The binder covers a patch of a gammaproteobacterial diguanylate cyclase where helices, loops and a short stretch of strand meet, mixing nonpolar and charged side chains. The structures and binding effects described here come from a model, and none is an experimental finding.

Target: MHIDHINISAPKAVLAIEKDFFCKVFQLAIGYRPNFSRNGYWLYATQTDSKDKNALVHLTESDEHSASPVKHYLDHVAFQLTGLARLLAKLDELGISYRTDSLPDIVMTQVFFTSPAGIGLEANFLNEIISP

Starting design, an 84-residue minibinder: GPPTPEEQKRIKKAKKDIKKALEKLKDIFNKLKAGDKAALKDLRDLLKEVKALEKEVKGLNADLLQDVESIIRLINFVINDNTN

Structure prediction before any mutation:
Amino acid sequence: MHIDHINISAPKAVLAIEKDFFCKVFQLAIGYRPNFSRNGYWLYATQTDSKDKNALVHLTESDEHSASPVKHYLDHVAFQLTGLARLLAKLDELGISYRTDSLPDIVMTQVFFTSPAGIGLEANFLNEIISP
Amino acid sequence: GPPTPEEQKRIKKAKKDIKKALEKLKDIFNKLKAGDKAALKDLRDLLKEVKALEKEVKGLNADLLQDVESIIRLINFVINDNTN
């Protein structure tokens, strides 16, 4: 068993901005999406092997959703990537504040930030460290 | 405690202003996507408007503050994406 995807539902303009964010920061790509009654985007990983392409992030247009409410139990979603220095430079370029943690026992760097729509996110990197 | 009648009026107005700000952001974002870079001035003006709204809702309603902070994040992302 594995997590197949996450879904984010938001008004059209919020969703389009969120889509640009995920594509630029997580290097996801817009791909095939079935014809649903609601508009949206399916975003695919570009850092995985090509055998099992899966839409990791689903974005669904909804006027019934508002910004993230205060302090829900779901704190964040984590993605494992490569390219720590590139991600940090992209966050700086986009003016996105972040916090980093180091887990030295497993040689992992974690980066915590919030998406434009208010989704709590972690990017983590095996065998990559912040250069002094 | 529960909001006073005066606070209820301020909350109702703030909800309306948040909805208007999102509609303005929608229109400005569409102009920027179409290549109208002059819309960046309108976006910076909207940021000032929403920052004033943040002051109005701070200490008034935590959910509205989250809504406004989200709009500020959205605006800042779009500004930085169109200037770098």
């Amino acid at each position: 068993m594995h997590i197949d995807h996450i879904n984010i539902s938001a008004p059209k303009a919020v969703l389009a901005i969120e889509k640009d964010f995920f594509c630029k920061v997580f290097q996801l790509a817009i791909g095939y999406r079935p014809n649903f009654s609601r508009n949206g985007y399916w975003l695919y990983a570009t850092q995985t092997d090509s055998k099992d392409k899966n839409a990791l992030v689903h974005l669904t247009e909804s006027d019934e959703h508002s910004a993230s409410p205060v302090k829900h139990y779901l704190d964040h979603v984590a993605f494992q990537l490569t390219g720590l220095a590139r991600l940090l430079a992209k966050l700086d370029e986009l003016g996105i504040s972040y916090r980093t943690d180091s887990l030295p026992d497993i040689v992992m760097t974690q980066v915590f930030f919030t998406s434009p729509a208010g989704i709590g996110l972690e990017a983590n990197f095996l065998n990559e460290i912040i250069s002094p | 405690g529960p909001p006073t009648p005066e606070e209820q009026k301020r909350i109702k107005k703030a909800k309306k202003d948040i909805k208007k700000a999102l509609e303005k952001l929608k229109d400005i974002f569409n102009k920027l996507k179409a290549g109208d870079k002059a819309a960046l001035k309108d976006l910076r003006d909207l940021l000032k408007e929403v920052k004033a709204l943040e002051k109005e809702v701070k200490g008034l309603n935590a959910d509205l503050l989250q809504d406004v902070e989200s709009i500020i994040r959205l605006i800042n992302f779009v500004i930085n994406d169109n200037t770098n």

Mutations are always in the binder. Each round is compared with the parent, the best design so far, which is replaced only when a variant improves on it.

## Round 1

What do Leu25→Tyr in helix 1 and Asn80→Tyr in helix 3 do together?

Prediction: Predicted affinity is far lower. In the parent, Leu25 rests against target Ile17 and Asn80 hydrogen-bonds to the backbone of target Leu94. The variant cannot be placed reliably, and neither tyrosine can be singled out.

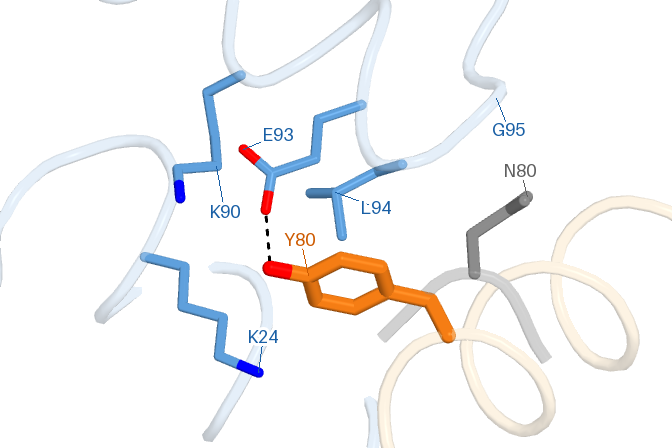
Asn80→Tyr, old side chain gray and new orange, with target Lys24, Glu93, Leu94 and Gly95 in blue. Throughout, dashed lines are the polar contacts of just the one model drawn; some don't hold up in repeat predictions, and the text doesn't count them.

## Round 2

How does Phe29→Val, in helix 1, fare?

Prediction: Predicted affinity is about the same. The ring touches target Ala16 and Ile17, while valine reaches only Ile17. A smaller nonpolar group seems sufficient, though Phe29 stays.

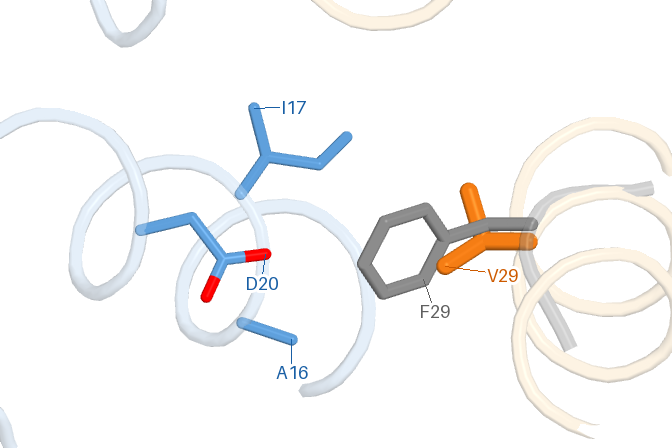
Phe29→Val beside target Ala16, Ile17 and Asp20.

## Round 3

What follows from Leu74→Glu in helix 3?

Prediction: The variant has much lower predicted affinity. Leucine sits against target Val14, Ile17 and Pro116; with glutamate, no dependable binding arrangement emerges. Burying a charge among these nonpolar residues is probably costly, since they cannot replace the water it sheds.

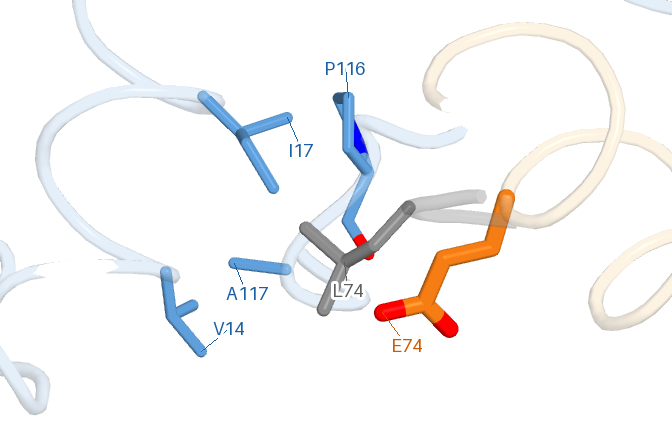
Leu74→Glu with target Val14, Ile17 and Pro116.

## Round 4

What does Asn80→Tyr do alone?

Prediction: Computed affinity is far lower. Tyrosine lies against target Leu94 and Gly95 but lacks asparagine's hydrogen bond to the Leu94 backbone. A short amide apparently suits this spot better than a bulky ring, and this mutation alone could account for round 1.

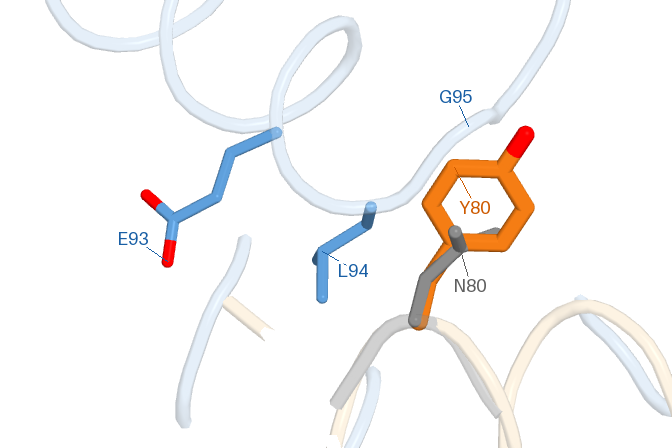
Asn80→Tyr near target Glu93, Leu94 and Gly95.

## Round 5

How does helix 3 respond to Arg73→Phe?

Prediction: Much lower predicted affinity results. Arginine lies along target Thr114 and Pro116, whereas the variant's placement is uncertain. A rigid ring may be a poor substitute for a flexible chain with a polar tip.

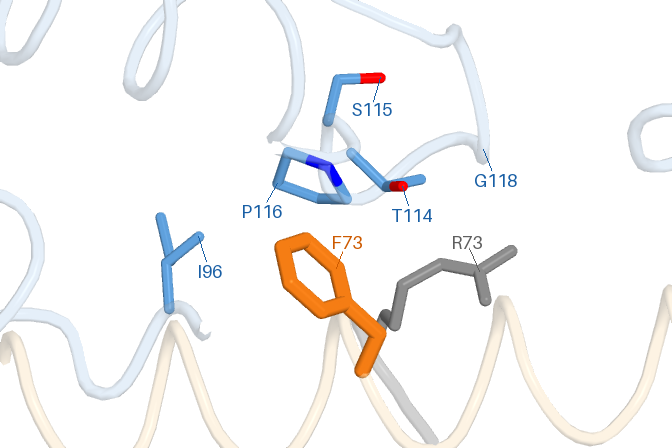
Arg73→Phe, overlaid on the parent's pose, with target Thr114 and Pro116.

## Round 6

What is the effect of Lys26→Leu in helix 1?

Prediction: Predicted affinity is far higher, and this becomes the parent. Lysine touches only target Ala13; leucine also reaches Lys12. Binder Leu22 now meets target Pro11 and Ala13, and binder Phe29 meets target Asp20. An uncharged side chain probably lets helix 1 settle more closely beside the target's lysine.

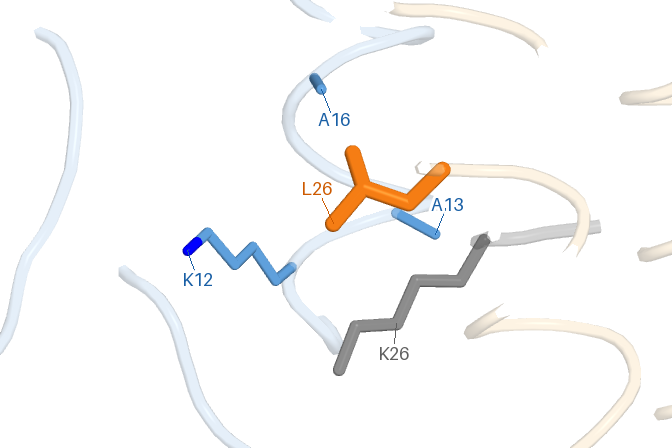
Lys26→Leu beside target Lys12, Ala13 and Ala16.

## Round 7

What happens with Leu26→Gln plus Phe29→Thr?

Prediction: The pair gives lower predicted affinity. Glutamine keeps leucine's partners and adds a hydrogen bond to the target's Ala13 backbone. Threonine, however, leaves target Ala16 and Asp20 and only grazes Ile17, while binder Leu22 loses its contacts. Reduced nonpolar packing may outweigh the new bond, with either mutation possibly responsible.

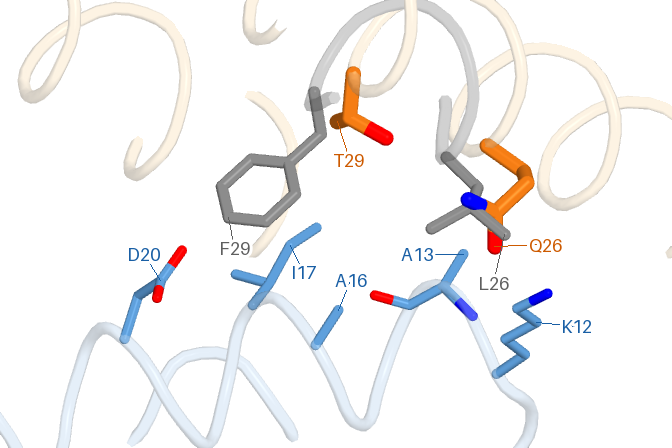
Leu26→Gln and Phe29→Thr with target Lys12, Ala13, Ala16 and Ile17.

## Round 8

How do Arg73→Glu and Phe77→Gln, both in helix 3, fare?

Prediction: Modelled affinity is far lower. The parent's Arg73 hydrogen-bonds to the backbone of target Pro116, and its Phe77 nestles among target Ile17, Phe21, Leu94, Ile96 and Pro116. The variant has no trustworthy pose. Removing the ring from that pocket is a plausible cause, but so is the charge reversal.

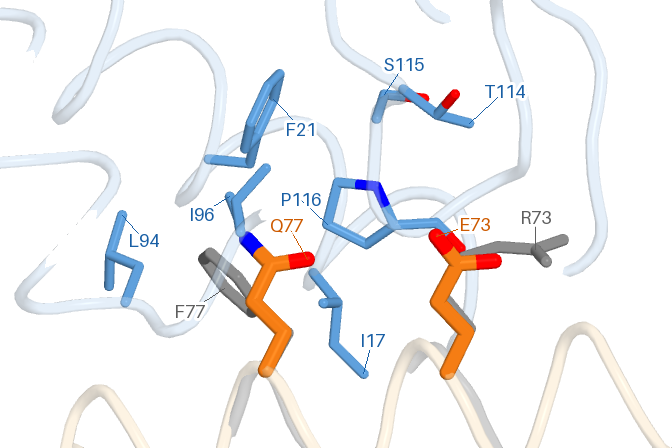
Arg73→Glu and Phe77→Gln, overlaid on the parent's pose, with target Ile17, Phe21, Leu94 and Pro116.

## Round 9

What does Phe77→Tyr bring?

Prediction: Predicted affinity is higher, so Tyr77 is carried forward. The ring keeps the same neighbours, and its hydroxyl hydrogen-bonds to target Asp20 and the Phe21 backbone. The gain likely comes from adding polar bonds without giving up packing.

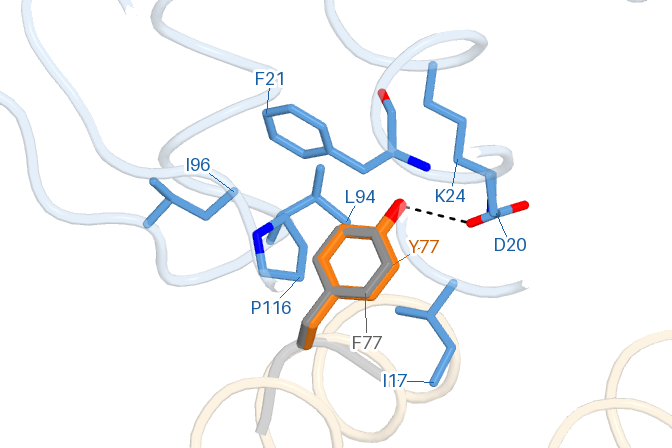
Phe77→Tyr among target Ile17, Asp20, Phe21 and Leu94.

## Round 10

What comes of combining Leu25→Tyr with Leu26→Ala?

Prediction: Together they give far lower predicted affinity. Position 25 trades target Ile17 for Ala13, while Ala26 loses target Lys12 and scarcely reaches Ala13. Binder Leu22 also comes away. Helix 1 seems less well seated, though the mutations' shares cannot be separated.

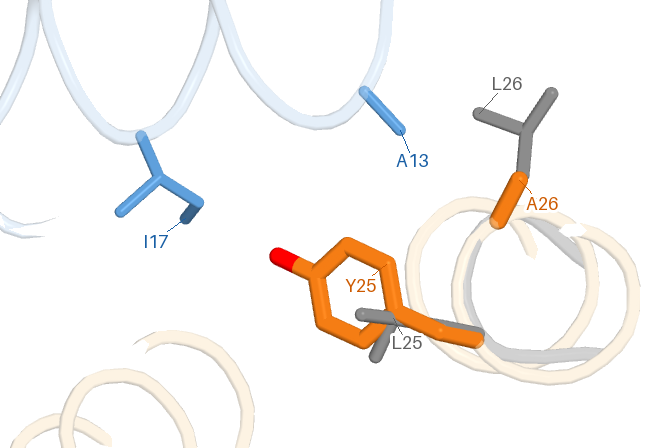
Leu25→Tyr and Leu26→Ala near target Ala13 and Ile17, with the parent overlaid on the new pose.

## Round 11

How does Leu74→Tyr compare with the parent?

Prediction: Its computed affinity is lower. Tyrosine keeps target Val14 and Pro116 but exchanges Ile17 for Ala117, and binder Leu22 loses target Pro11. The ring may be too large or polar for this space.

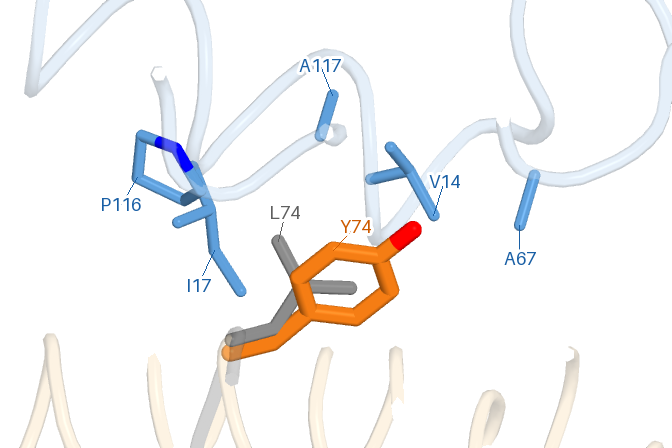
Leu74→Tyr with target Val14, Ile17, Pro116 and Ala117.

## Round 12

What does Asp81→Ser do, late in helix 3?

Prediction: It leaves predicted affinity essentially unchanged. Aspartate forms a salt bridge with target Lys24 but sits near the like-charged Asp20. Serine merely brushes target Lys24 and Leu94, so an attraction and a repulsion may disappear together.

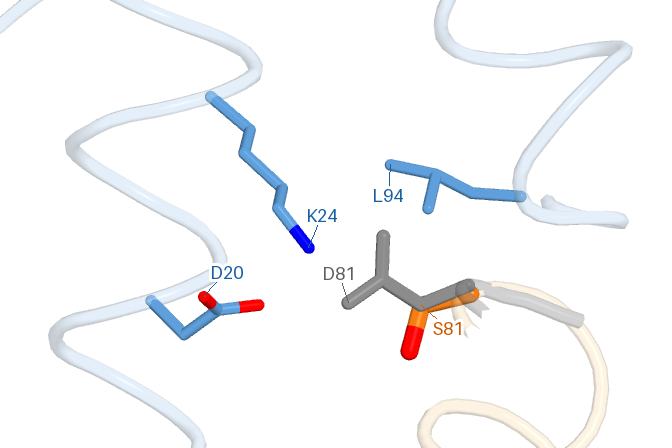
Asp81→Ser near target Asp20, Lys24 and Leu94.

## Round 13

What is the result of Phe29→Tyr?

Prediction: Predicted affinity holds roughly level. The ring still covers target Ala16 and Ile17 and now hydrogen-bonds to Asp20, but binder Tyr77 loses its bonds to target Asp20 and Phe21. The tyrosines may be competing for one partner.

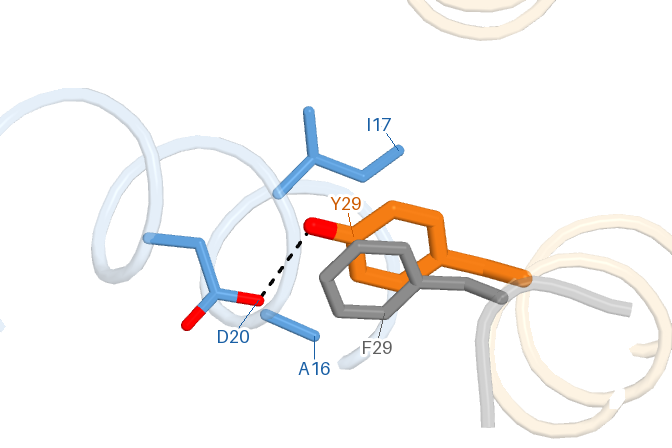
Phe29→Tyr beside target Ala16, Ile17 and Asp20.

## Round 14

How does the charge reversal Asp81→Arg fare?

Prediction: There is little change in predicted affinity. Arginine forms a salt bridge with target Asp20 but lies near the positive Lys24, mirroring aspartate's situation. Either charge appears to meet the same compromise.

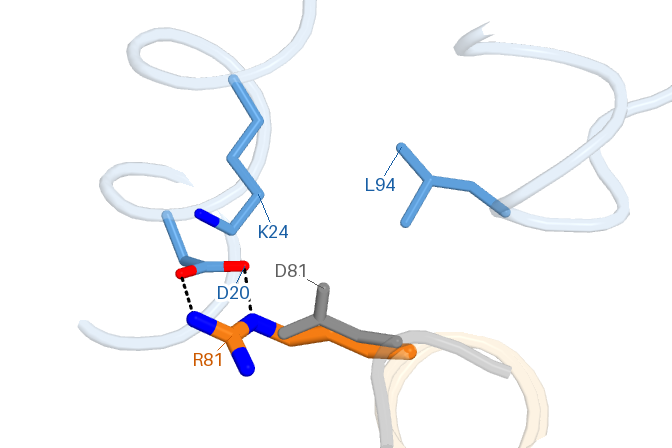
Asp81→Arg with target Asp20, Lys24 and Leu94.

## Round 15

What follows from Leu26→Pro?

Prediction: Expected affinity is much lower. Proline keeps target Ala13 but loses Lys12, and binder Asp67 loses its hydrogen bond to the backbone of target Ala67. Proline has a short reach and no backbone NH, so it may also distort helix 1.

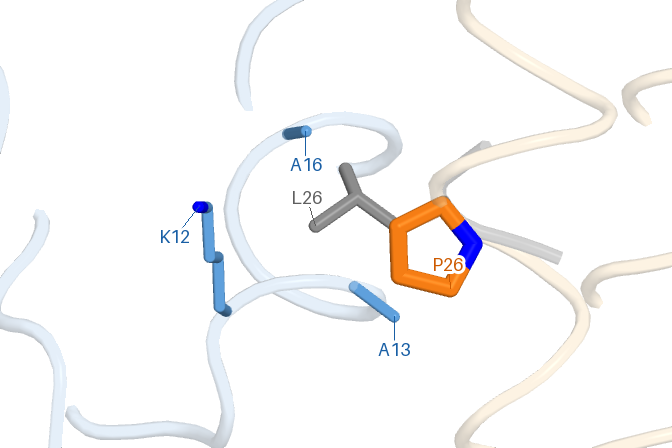
Leu26→Pro beside target Lys12, Ala13 and Ala16.

## Round 16

What do Gln66→Ala and Ser70→Val do, early in helix 3?

Prediction: They yield higher predicted affinity, and both enter the parent. Glutamine touches only target Pro69, whereas alanine fits against Ala67, Ser68 and Pro69. Valine rests on target Ala67 and Ala117, which serine only skims. Binder Ala62 and Asp63 also reach target Pro69. Closer packing on this loop seems to outweigh losses elsewhere, including binder Arg73's hydrogen bond, but neither mutation can be credited alone.

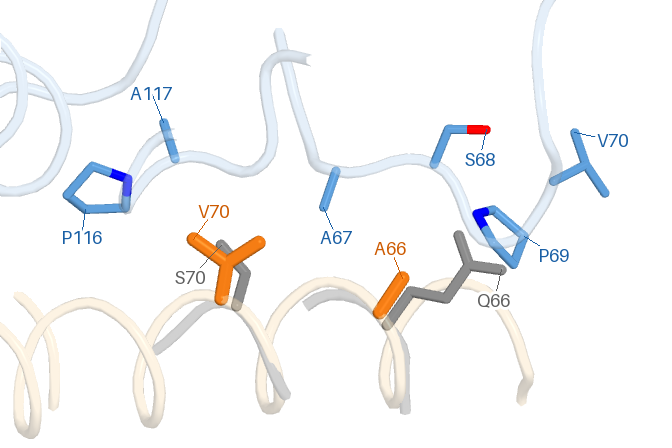
Gln66→Ala and Ser70→Val with target Ala67, Ser68, Pro69 and Ala117.

## Round 17

What happens when Leu74→Gly accompanies Asp81→Glu?

Prediction: Modelled affinity stays about the same. Glycine gives up nearly all of leucine's packing, while glutamate keeps the salt bridge to target Lys24. Binder Val70 now reaches target Val14, and binder Lys33 pairs with target Asp20, though near Lys24. These shifts may compensate. Neither mutation is kept.

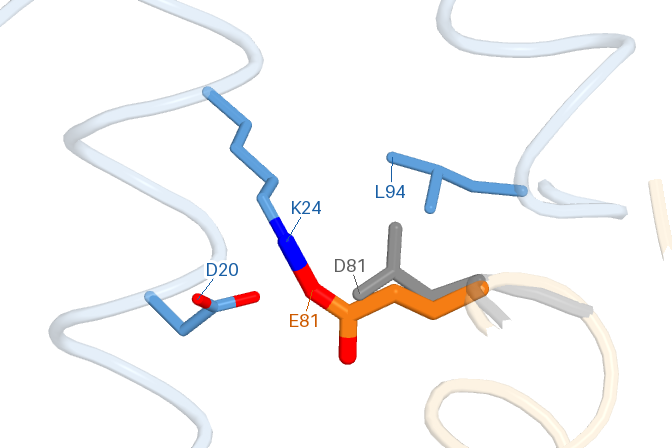
Asp81→Glu near target Asp20, Lys24 and Leu94.

## Round 18

How does Leu26→Tyr fare?

Prediction: Predicted affinity is comparable to the parent's. Tyrosine retains target Lys12 and Ala13 and adds Ala16, suggesting that leucine already supplies the useful packing.

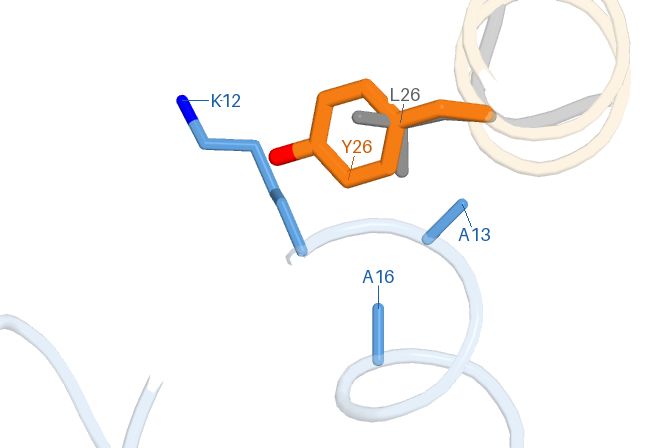
Leu26→Tyr beside target Lys12, Ala13 and Ala16.

## Round 19

What does Leu74→Tyr do now that the parent carries Ala66 and Val70?

Prediction: Predicted affinity is again lower. Tyrosine keeps leucine's partners, adds target Glu18 and Ala117, and hydrogen-bonds to Glu18 and the Val14 backbone. Binder Phe29 loses target Ala16, but the contacts do not readily explain the decline.

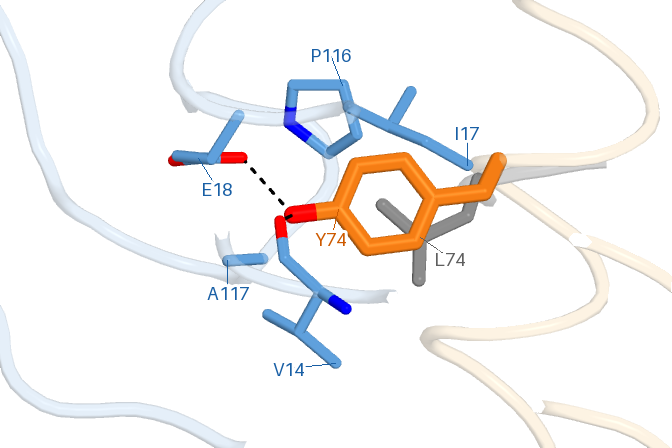
Leu74→Tyr among target Val14, Ile17, Glu18 and Pro116.

## What the predictions favor

The best design carries Lys26→Leu, Gln66→Ala, Ser70→Val and Phe77→Tyr. Its interface is confidently modelled, and its predicted affinity is far higher than the starting design's.

Final design: GPPTPEEQKRIKKAKKDIKKALEKLLDIFNKLKAGDKAALKDLRDLLKEVKALEKEVKGLNADLLADVEVIIRLINYVINDNTN

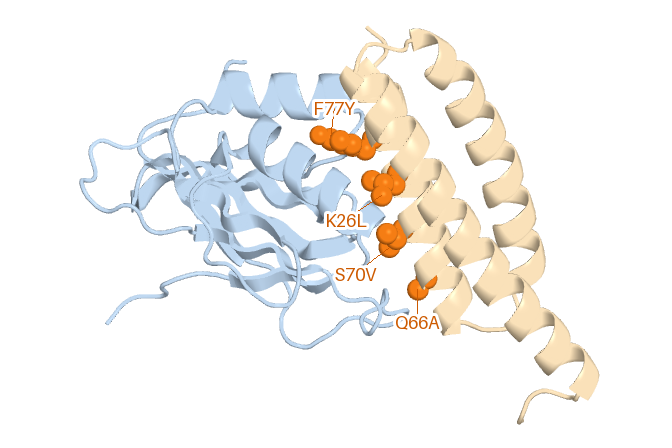
The final complex, target pale blue and binder pale orange, with side chains that differ from the start as orange spheres.

On binder helix 1, the predictions favor nonpolar cover for target Ala13 and Ile17: leucine or tyrosine at 26, alongside the retained Leu25. Position 29 accepts phenylalanine, valine or tyrosine.

On helix 3, they favor tyrosine at 77, filling the nonpolar pocket while reaching target Asp20, and the compact pair Ala66 and Val70 against the target's loops. Binder Arg73 and Asn80 are best kept. Position 81, facing opposite charges, tolerates acidic, basic or small polar side chains.

They disfavor lysine or proline at 26, phenylalanine at 73, tyrosine at 80, and glutamate or tyrosine at 74. Leucine suits 74, yet glycine is tolerated alongside Glu81, so avoiding charge and excess bulk there appears to matter more than filling the space.